# Side-chain choices for a minibinder against a transposase DDE domain-containing protein

Target sequence: MDKLVEIFCDVDDFCRFFIPKWEQFCLDNGYRLRRRQGHMYPSEIMTILILFHMSHYRNFKAFYLECLWVYHHHDFPSLLSHTCFVSVAPSVLVPLCSYLTQ

Starting binder sequence: PSAEELKKKIEELAKKAKEAEGDKEKLLEVTDDILNILALVWDFKDEIEAGGYDKEEVRKYLEFMKQLAMISFYVFVALNKVEAEEEKEAKNQ

Predicted structure:
């Protein structure tokens, strides 16, 4: 669990730098980034995607339902359903790709 | 996975993303595919790191990541369009 906290902190540091720039770009071009009560933060979404790669899974739906939901629910207070997660994931995929190429 | 396998998967993904335009469920399916392929590209990066950072292989990794980012952005924009149309139709009913 210390490893998860380390990953989240590193991701969160990146997000504090990058997410405001990404969000301003989206605003300037009229792209929606919804934020609602119970919504997952970009750093949480990115951490889950990193956990997926660290797992033995290579099918994301299976990872989400069989591993994340069952064993990591307590680490993510506002964990979305798989369907909802997939619907919001595109809003953080460009930031994630930037994080993975730094 | 091999660089050739990843190249083929990304090319198929780009085609699927274009074919999914206007269809929310297909765009979400493409999103799930992006996540799966991203993990495979990351496996490729891990192999490069284990093998001593061959310059040509690093160049391939960076190109794969660029292509995934472009497809991801396309899907993000396409979903924005579909959701805007859904809101417009909801108001008319």
């Amino acid at each position: 669990m210390d490893k998860l906290v380390e990953i989240f902190c590193d991701v969160d540091d990146f997000c504090r730098f990058f997410i405001p720039k990404w969000e301003q770009f989206c605003l300037d071009n009229g792209y929606r980034l919804r934020r609602r009560q119970g919504h997952m933060y970009p750093s949480e979404i990115m951490t889950i995607l990193i956990l997926f790669h660290m797992s033995h899974y290579r099918n994301f739906k299976a990872f989400y339902l069989e591993c994340l939901w069952v064993y990591h629910h307590h680490d993510f207070p506002s964990l979305l359903s798989h369907t909802c997660f997939v619907s919001v994931a595109p809003s953080v995929l460009v930031p994630l790709c930037s994080y993975l190429t730094q | 996975p091999s660089a050739e396998e990843l190249k083929k998967k990304i090319e198929e993904l780009a085609k699927k993303a274009k074919e999914a335009e206007g269809d929310k469920e297909k765009l979400l399916e493409v999103t799930d595919d992006i996540l799966n392929i991203l993990a495979l590209v990351w496996d490729f990066k891990d192999e490069i790191e284990a093998g001593g950072y061959d310059k040509e292989e690093v160049r391939k990794y960076l190109e794969f990541m660029k292509q995934l980012a472009m497809i991801s952005f396309y899907v993000f924009v396409a979903l924005n369009k579909v959701e805007a149309e859904e809101e417009k139709e909801a108001k008319n009913q």

The target is a transposase DDE domain-containing protein from Gammaproteobacteria, possibly a single domain of it, and the binder is a helical protein of 93 residues. Every structure here is computed, and every statement about binding is drawn from those models without measurement.

The binder meets the site with its second and third helices. Helix 2 lies along a largely hydrophobic surface formed by the target's L49, F52, F60, V86, L93, L96 and L100, bordered by H53 and R58. Helix 3 runs from the target's T101 and C97, past P90 and an aromatic patch of W22, F25 and Y31, to a loop carrying R32 and R34. Each mutant is made from the running best and compared with it.

## The hydrophobic surface around target F52 and L93

Changing L to I at position 35 gives a better predicted binder. The binder's leucine rests against the target's L49 and F60, and isoleucine keeps both while also reaching F52. The two side chains are equal in size and similarly hydrophobic, so the gain probably comes from shape, with a branch nearer the backbone fitting this surface more closely. The edit is carried forward.

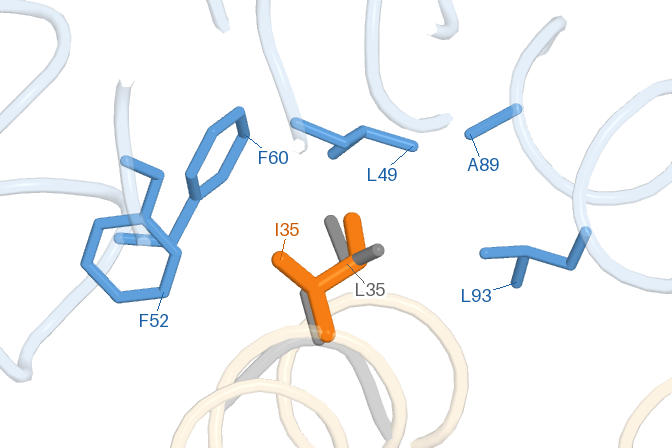
L to I at position 35, with the old side chain in gray, the new one in orange, and target residues L49, F52, F60, A89 and L93 in blue. Throughout, dashed lines are the polar contacts of just the one model drawn; the description keeps to bonds found in a majority of the models.

Together, S to G at position 72 and E to Q at position 83 are expected to help. The binder's serine only grazes target L93, V94 and C97, and glycine has similarly faint contact with P90 and L93. At position 83, a salt bridge to target R34 becomes a hydrogen bond. Elsewhere, binder Y61 gains contact with target T101, and binder V75 with target P90. Removing the serine side chain may let helix 3 settle closer, but neither edit can take the credit alone. Both join the running best.

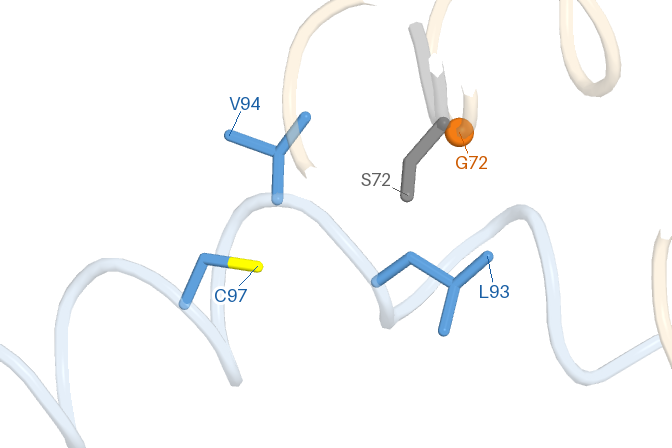
S to G at position 72, beside target L93, V94 and C97.

## Helix 3 along the target's Y31 loop

V to P at position 77 is predicted to be severely damaging, and valine stays. Proline still touches target Y31, but binder F76 loses that residue, and the contacts of binder Y61 with target T101 and binder V75 with target P90 disappear. Binder L79 picks up target S87. Proline lacks the backbone NH needed for helical hydrogen bonding, so a distortion of helix 3 is the likely cause.

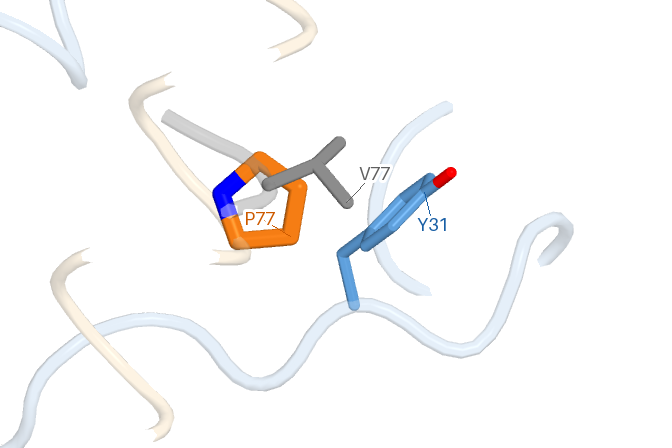
V to P at position 77, facing target Y31.

V to I at position 77 is predicted to be tolerated. Either side chain leans on target Y31, and the extra carbon finds no new partner. This supports the idea that proline's cost lies in the backbone. With nothing gained, the running best keeps valine.

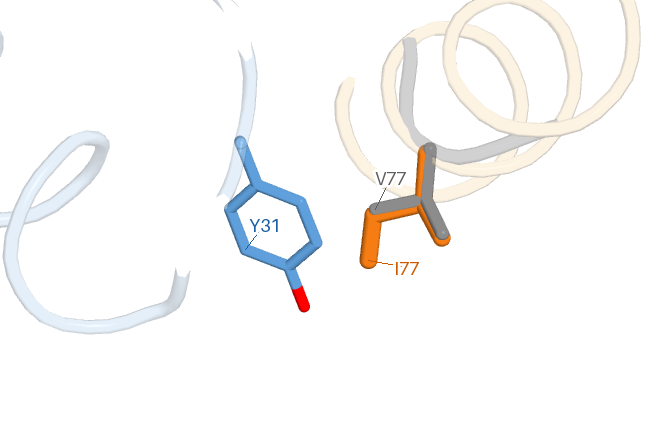
V to I at position 77, facing target Y31.

Pairing Q to E at position 83 with E to Q at position 87 leaves predicted binding about where it was, and neither edit is kept. Binder residue 83 loses its hydrogen bond to target R34 and now only brushes it, while residue 87 trades a salt bridge with R34 for a hydrogen bond to target R32. These long, flexible arginines seem able to accommodate more than one arrangement of polar partners.

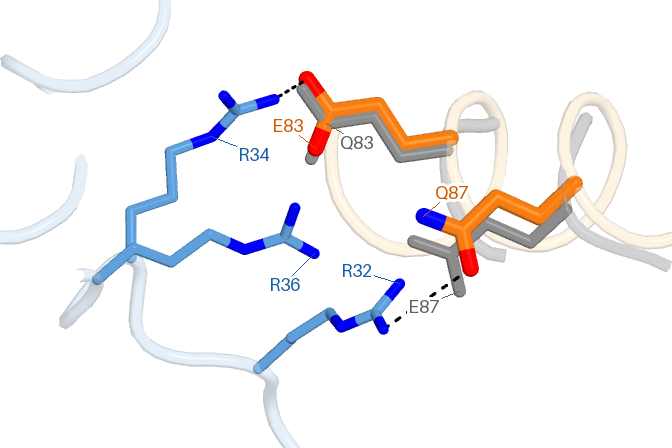
Q to E at position 83 and E to Q at position 87, near target R32, R34 and R36.

A to K at position 84 is expected neither to help nor to hurt, so alanine remains. Alanine has no consistent target contact, whereas lysine lies along target R32 and hydrogen bonds to the backbone of target G30. Those additions may be offset by the cost of ordering a flexible, positive side chain beside arginines.

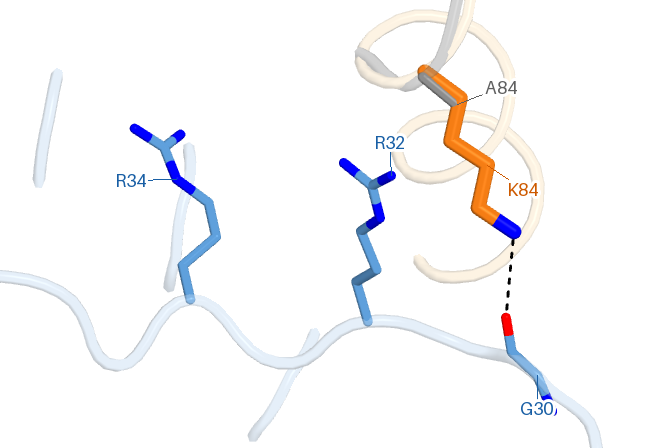
A to K at position 84, with target G30, R32 and R34.

The mutant with F to V at position 76 is a poorer predicted binder and is set aside. The binder's phenylalanine sits among target W22, C26, Y31, L33, P90 and S91, and valine reaches only P90. Binder F73 also loses target V94, and binder N80 loses its hydrogen bond to the backbone of target R32. The ring appears to fill a pocket between the loop and the neighbouring helices that valine is too short to span.

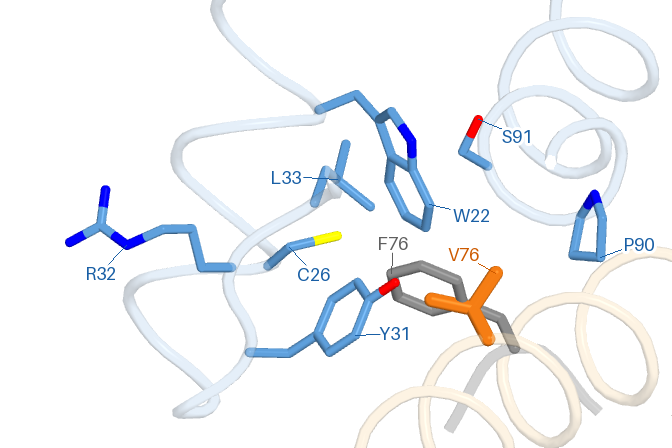
F to V at position 76, among target W22, C26, Y31, R32, L33, P90 and S91.

## The edge at target L100 and T101

Predicted binding hardly changes with Y to L at position 61. The binder's tyrosine hydrogen bonds to the backbone of target L100 and touches T101, while leucine makes no lasting contact, and binder M65 also loses target C97. The contacts alone would suggest a cost, so this edge may contribute little. The running best retains tyrosine.

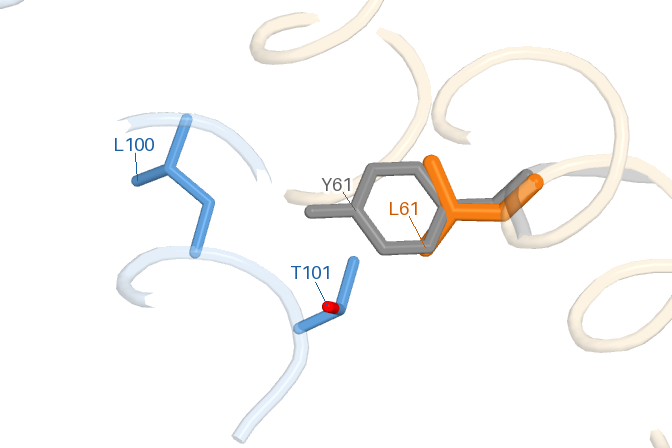
Y to L at position 61, next to target L100 and T101.

## Helix 2, from target P90 to R58

T to Y at position 31 is expected to hurt badly and is not carried forward. Threonine nestles against target V86 and P90. The binder's new tyrosine instead contacts target A89, P90 and L93 and hydrogen bonds to the A89 backbone. Despite these local gains, binder L28 loses target S87, and hydrogen bonds break between binder D32 and target H82 and between binder D46 and target H53. Losses so far apart suggest that the bulky ring shifts the whole helix.

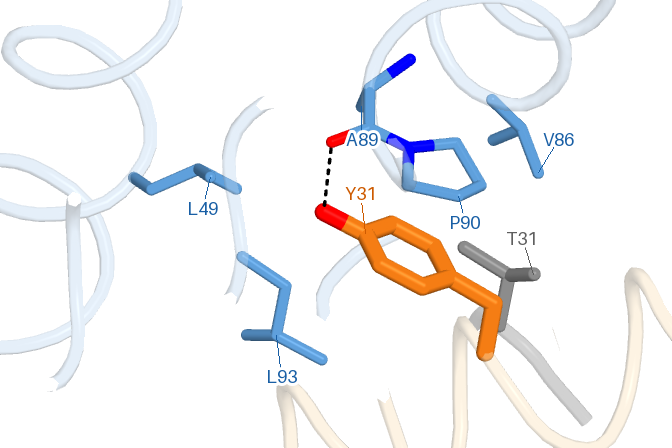
T to Y at position 31, with target L49, V86, A89, P90 and L93.

Combining I to W at position 34 with I to W at position 35 makes a far poorer predicted binder, so both isoleucines stay. Binder W34 keeps target L93 and adds C97. Binder W35 keeps target L49 and F60 and adds A89, L93 and L96, but gives up F52. Meanwhile the binder's D32, L40 and Y61 lose their contacts with the target's H82, R58 and T101, respectively. The indole rings probably overfill the interface and prop its edges open, although the share due to each is unknown.

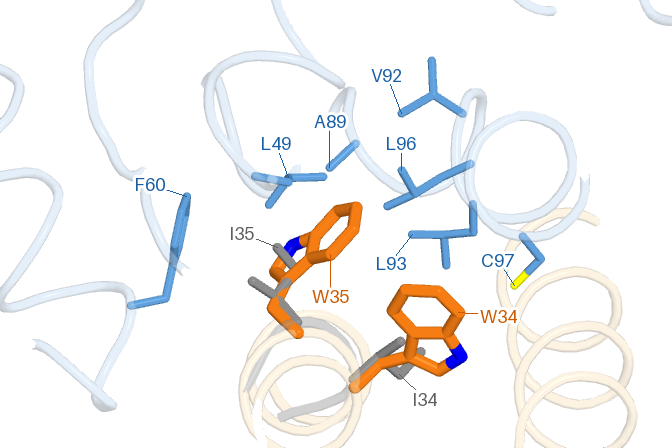
I to W at positions 34 and 35, against target L49, F60, A89, V92, L93, L96 and C97.

D to T at position 43 is predicted to be damaging. The binder's aspartate forms a salt bridge with target R58 and a hydrogen bond with target H53. Threonine, being uncharged, cannot replace the salt bridge and only skims H53, and binder L40 loses target R58 as well. The carboxylate seems to secure this polar border, and it remains in the running best.

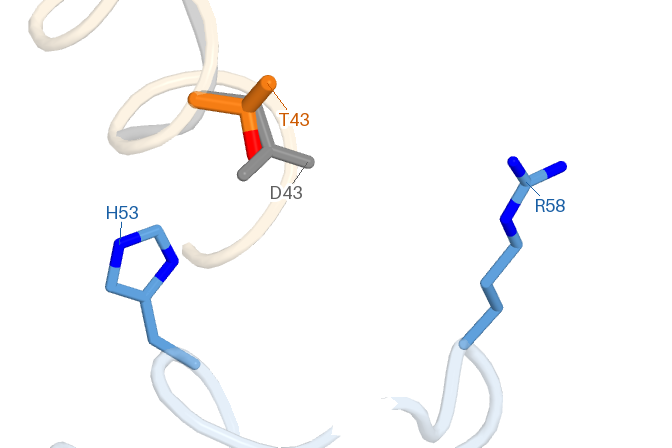
D to T at position 43, beside target H53 and R58.

A mutant carrying T to L at position 31 and N to E at position 80 is a much poorer predicted binder and is dropped. Leucine touches target V86 and P90, just as threonine does. Glutamate forms a salt bridge with target R34, but gives up asparagine's contacts with target Y31 and R32, including the hydrogen bond to the R32 backbone. The binder's L40, F73 and V75 lose the target's R58, V94 and P90, respectively, while binder L79 gains target S87. Crowding at position 31 would agree with the tyrosine mutant, but the lost hold on the loop could matter as much.

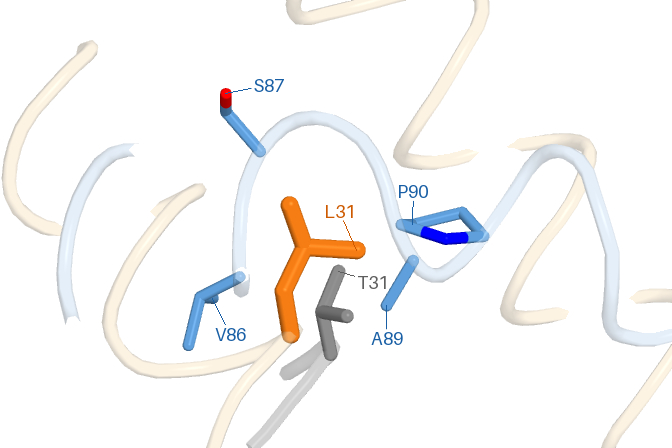
T to L at position 31, near target V86, S87, A89 and P90.

D to E at position 32 is predicted to be neutral. The longer side chain preserves the hydrogen bond to target H82, reaches target F60 and hydrogen bonds to the backbone of target K61, while binder Y61 slips away from target T101. That loss, or glutamate's greater flexibility, may cancel the gains. Aspartate is retained.

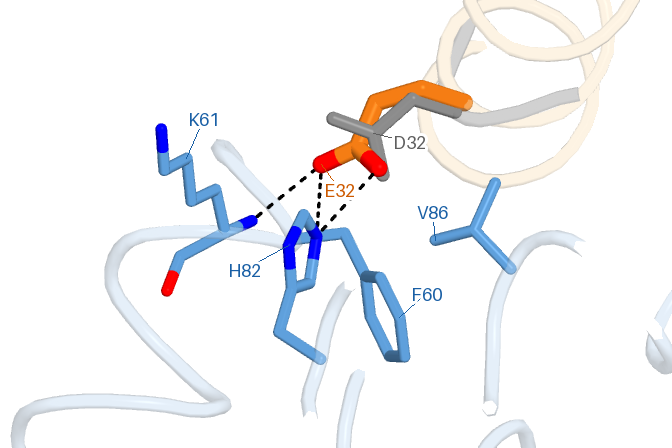
D to E at position 32, with target F60, K61, H82 and V86.

With L to E at position 40, the design is expected to bind about as well as the running best, which keeps its leucine. That leucine lies against target R58, whereas glutamate finds no stable partner despite the nearby positive charge. The leucine contact therefore looks dispensable, and its loss is unlikely to explain the earlier mutants in which it disappears.

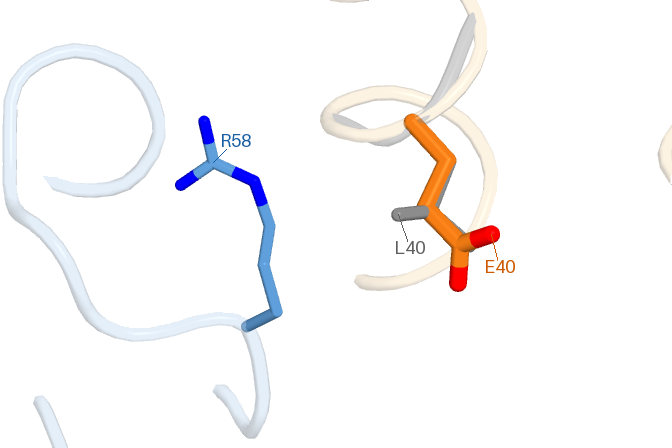
L to E at position 40, near target R58.

## The target's arginine loop and aromatic patch

A to D at position 84 makes no appreciable difference to predicted binding and is not adopted. Unlike alanine, aspartate engages the loop, forming salt bridges with target R32 and R34, but binder L79 loses target P90 and binder N80 loses target Y31. Since neither charge helps at this position, polar contacts here probably offer little over those with water.

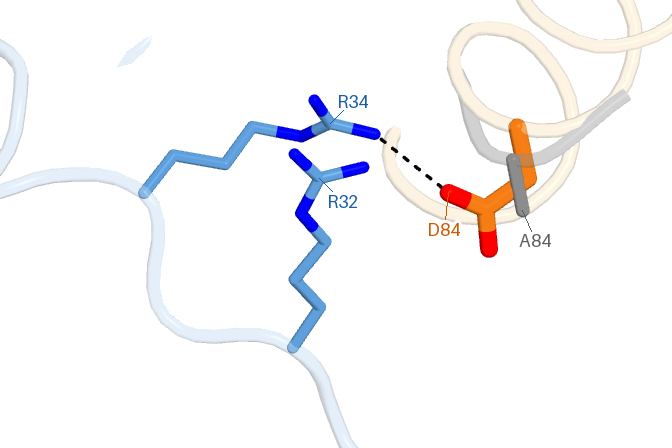
A to D at position 84, with target R32 and R34.

The edit F to L at position 73 is predicted to be tolerated, though the running best keeps phenylalanine. The binder's ring touches target W22, F25, Y31 and V94, and leucine retains only W22. The contacts do not explain why this loss costs so little. The contrast with binder F76 is suggestive, but that position was tested with the smaller valine.

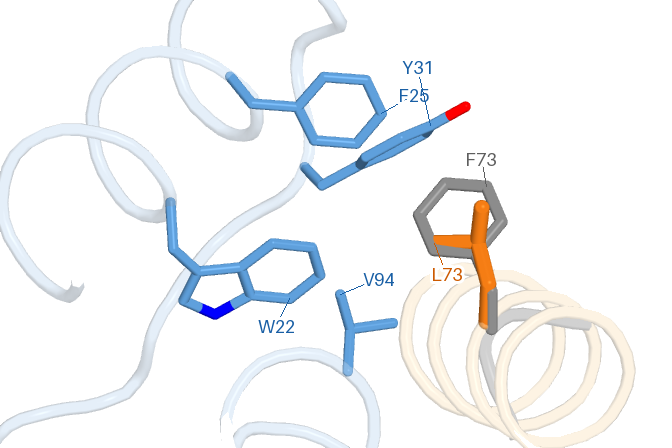
F to L at position 73, against target W22, F25, Y31 and V94.

## Helix 2 against target L49 to H53

W to L at position 42 is predicted to be advantageous, and this mutant becomes the running best. The binder's tryptophan contacts target I50, H53 and L100, and leucine keeps H53 and L100 while letting go of I50. No new contact accounts for the gain. A smaller hydrophobic side chain that favors helices may simply fit here with less strain.

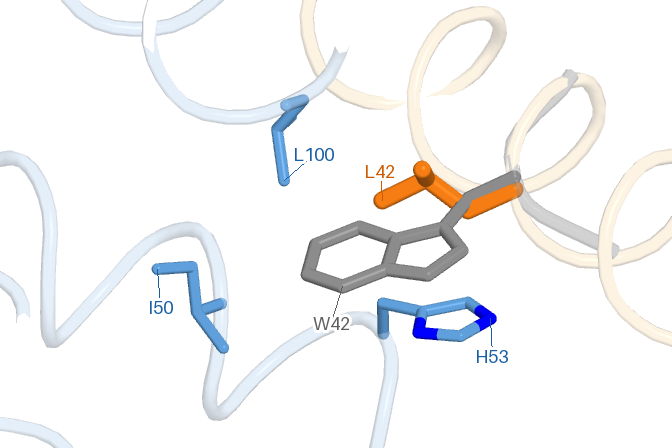
W to L at position 42, with target I50, H53 and L100.

I to Q at position 35 is expected to hurt greatly, so isoleucine stays. Glutamine still reaches target L49 and F60 but loses F52, and binder D43 loses its hydrogen bond to target H53. The likely problem is burial of a polar amide among hydrophobic side chains that cannot satisfy its hydrogen bonds.

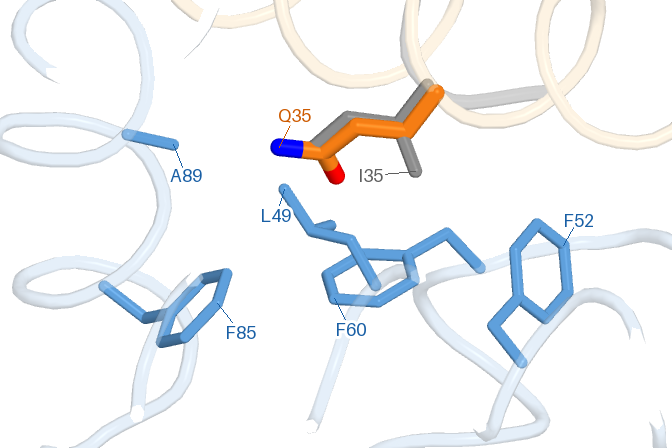
I to Q at position 35, among target L49, F52, F60, F85 and A89.

## The interface as a whole

The best design overall carries L to I at position 35, W to L at position 42, S to G at position 72 and E to Q at position 83. It is a far better predicted binder than the start, and its interface is modelled with confidence.

Final binder sequence: PSAEELKKKIEELAKKAKEAEGDKEKLLEVTDDIINILALVLDFKDEIEAGGYDKEEVRKYLEFMKQLAMIGFYVFVALNKVQAEEEKEAKNQ

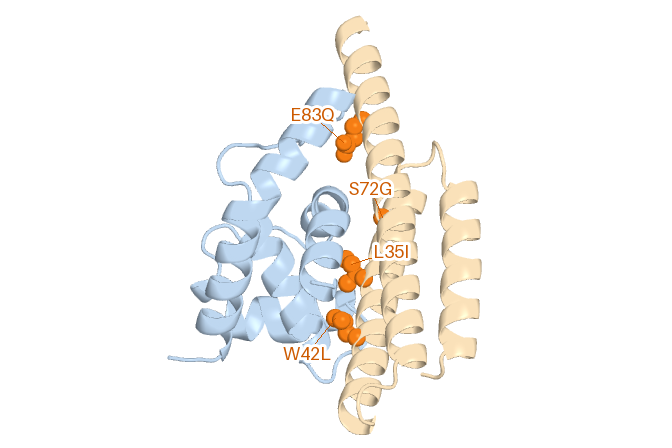
The final complex, with the target in pale blue, the binder in pale orange, and side chains that differ from the start as orange spheres.

On binder helix 2, the predictions favor a close fit from side chains of modest size. Position 35 does best with isoleucine against target L49, F52 and F60, position 42 prefers leucine to tryptophan, and position 31 suits a small residue such as threonine beside target V86 and P90. At the polar border, position 43 favors aspartate, which engages both target H53 and R58.

On helix 3, they favor a large hydrophobic side chain such as phenylalanine at position 76, between target W22, Y31 and P90. Binder G72 and Q83 are supported as a pair, and binder N80 is prudent to keep, although its role is not isolated. Binder positions 32, 40, 61, 73 and 84 accept the edits tried with little predicted change, as do 83 and 87 when their side chains are swapped, and position 77 takes either valine or isoleucine.

The predictions argue against proline at position 77, a polar residue such as glutamine at 35, a bulky ring at 31 and paired tryptophans at 34 and 35. Extra contacts alone are a poor guide on this target: added polar links at the rim bring no predicted gain, and oversized side chains in the middle make local contacts while others are lost across the interface.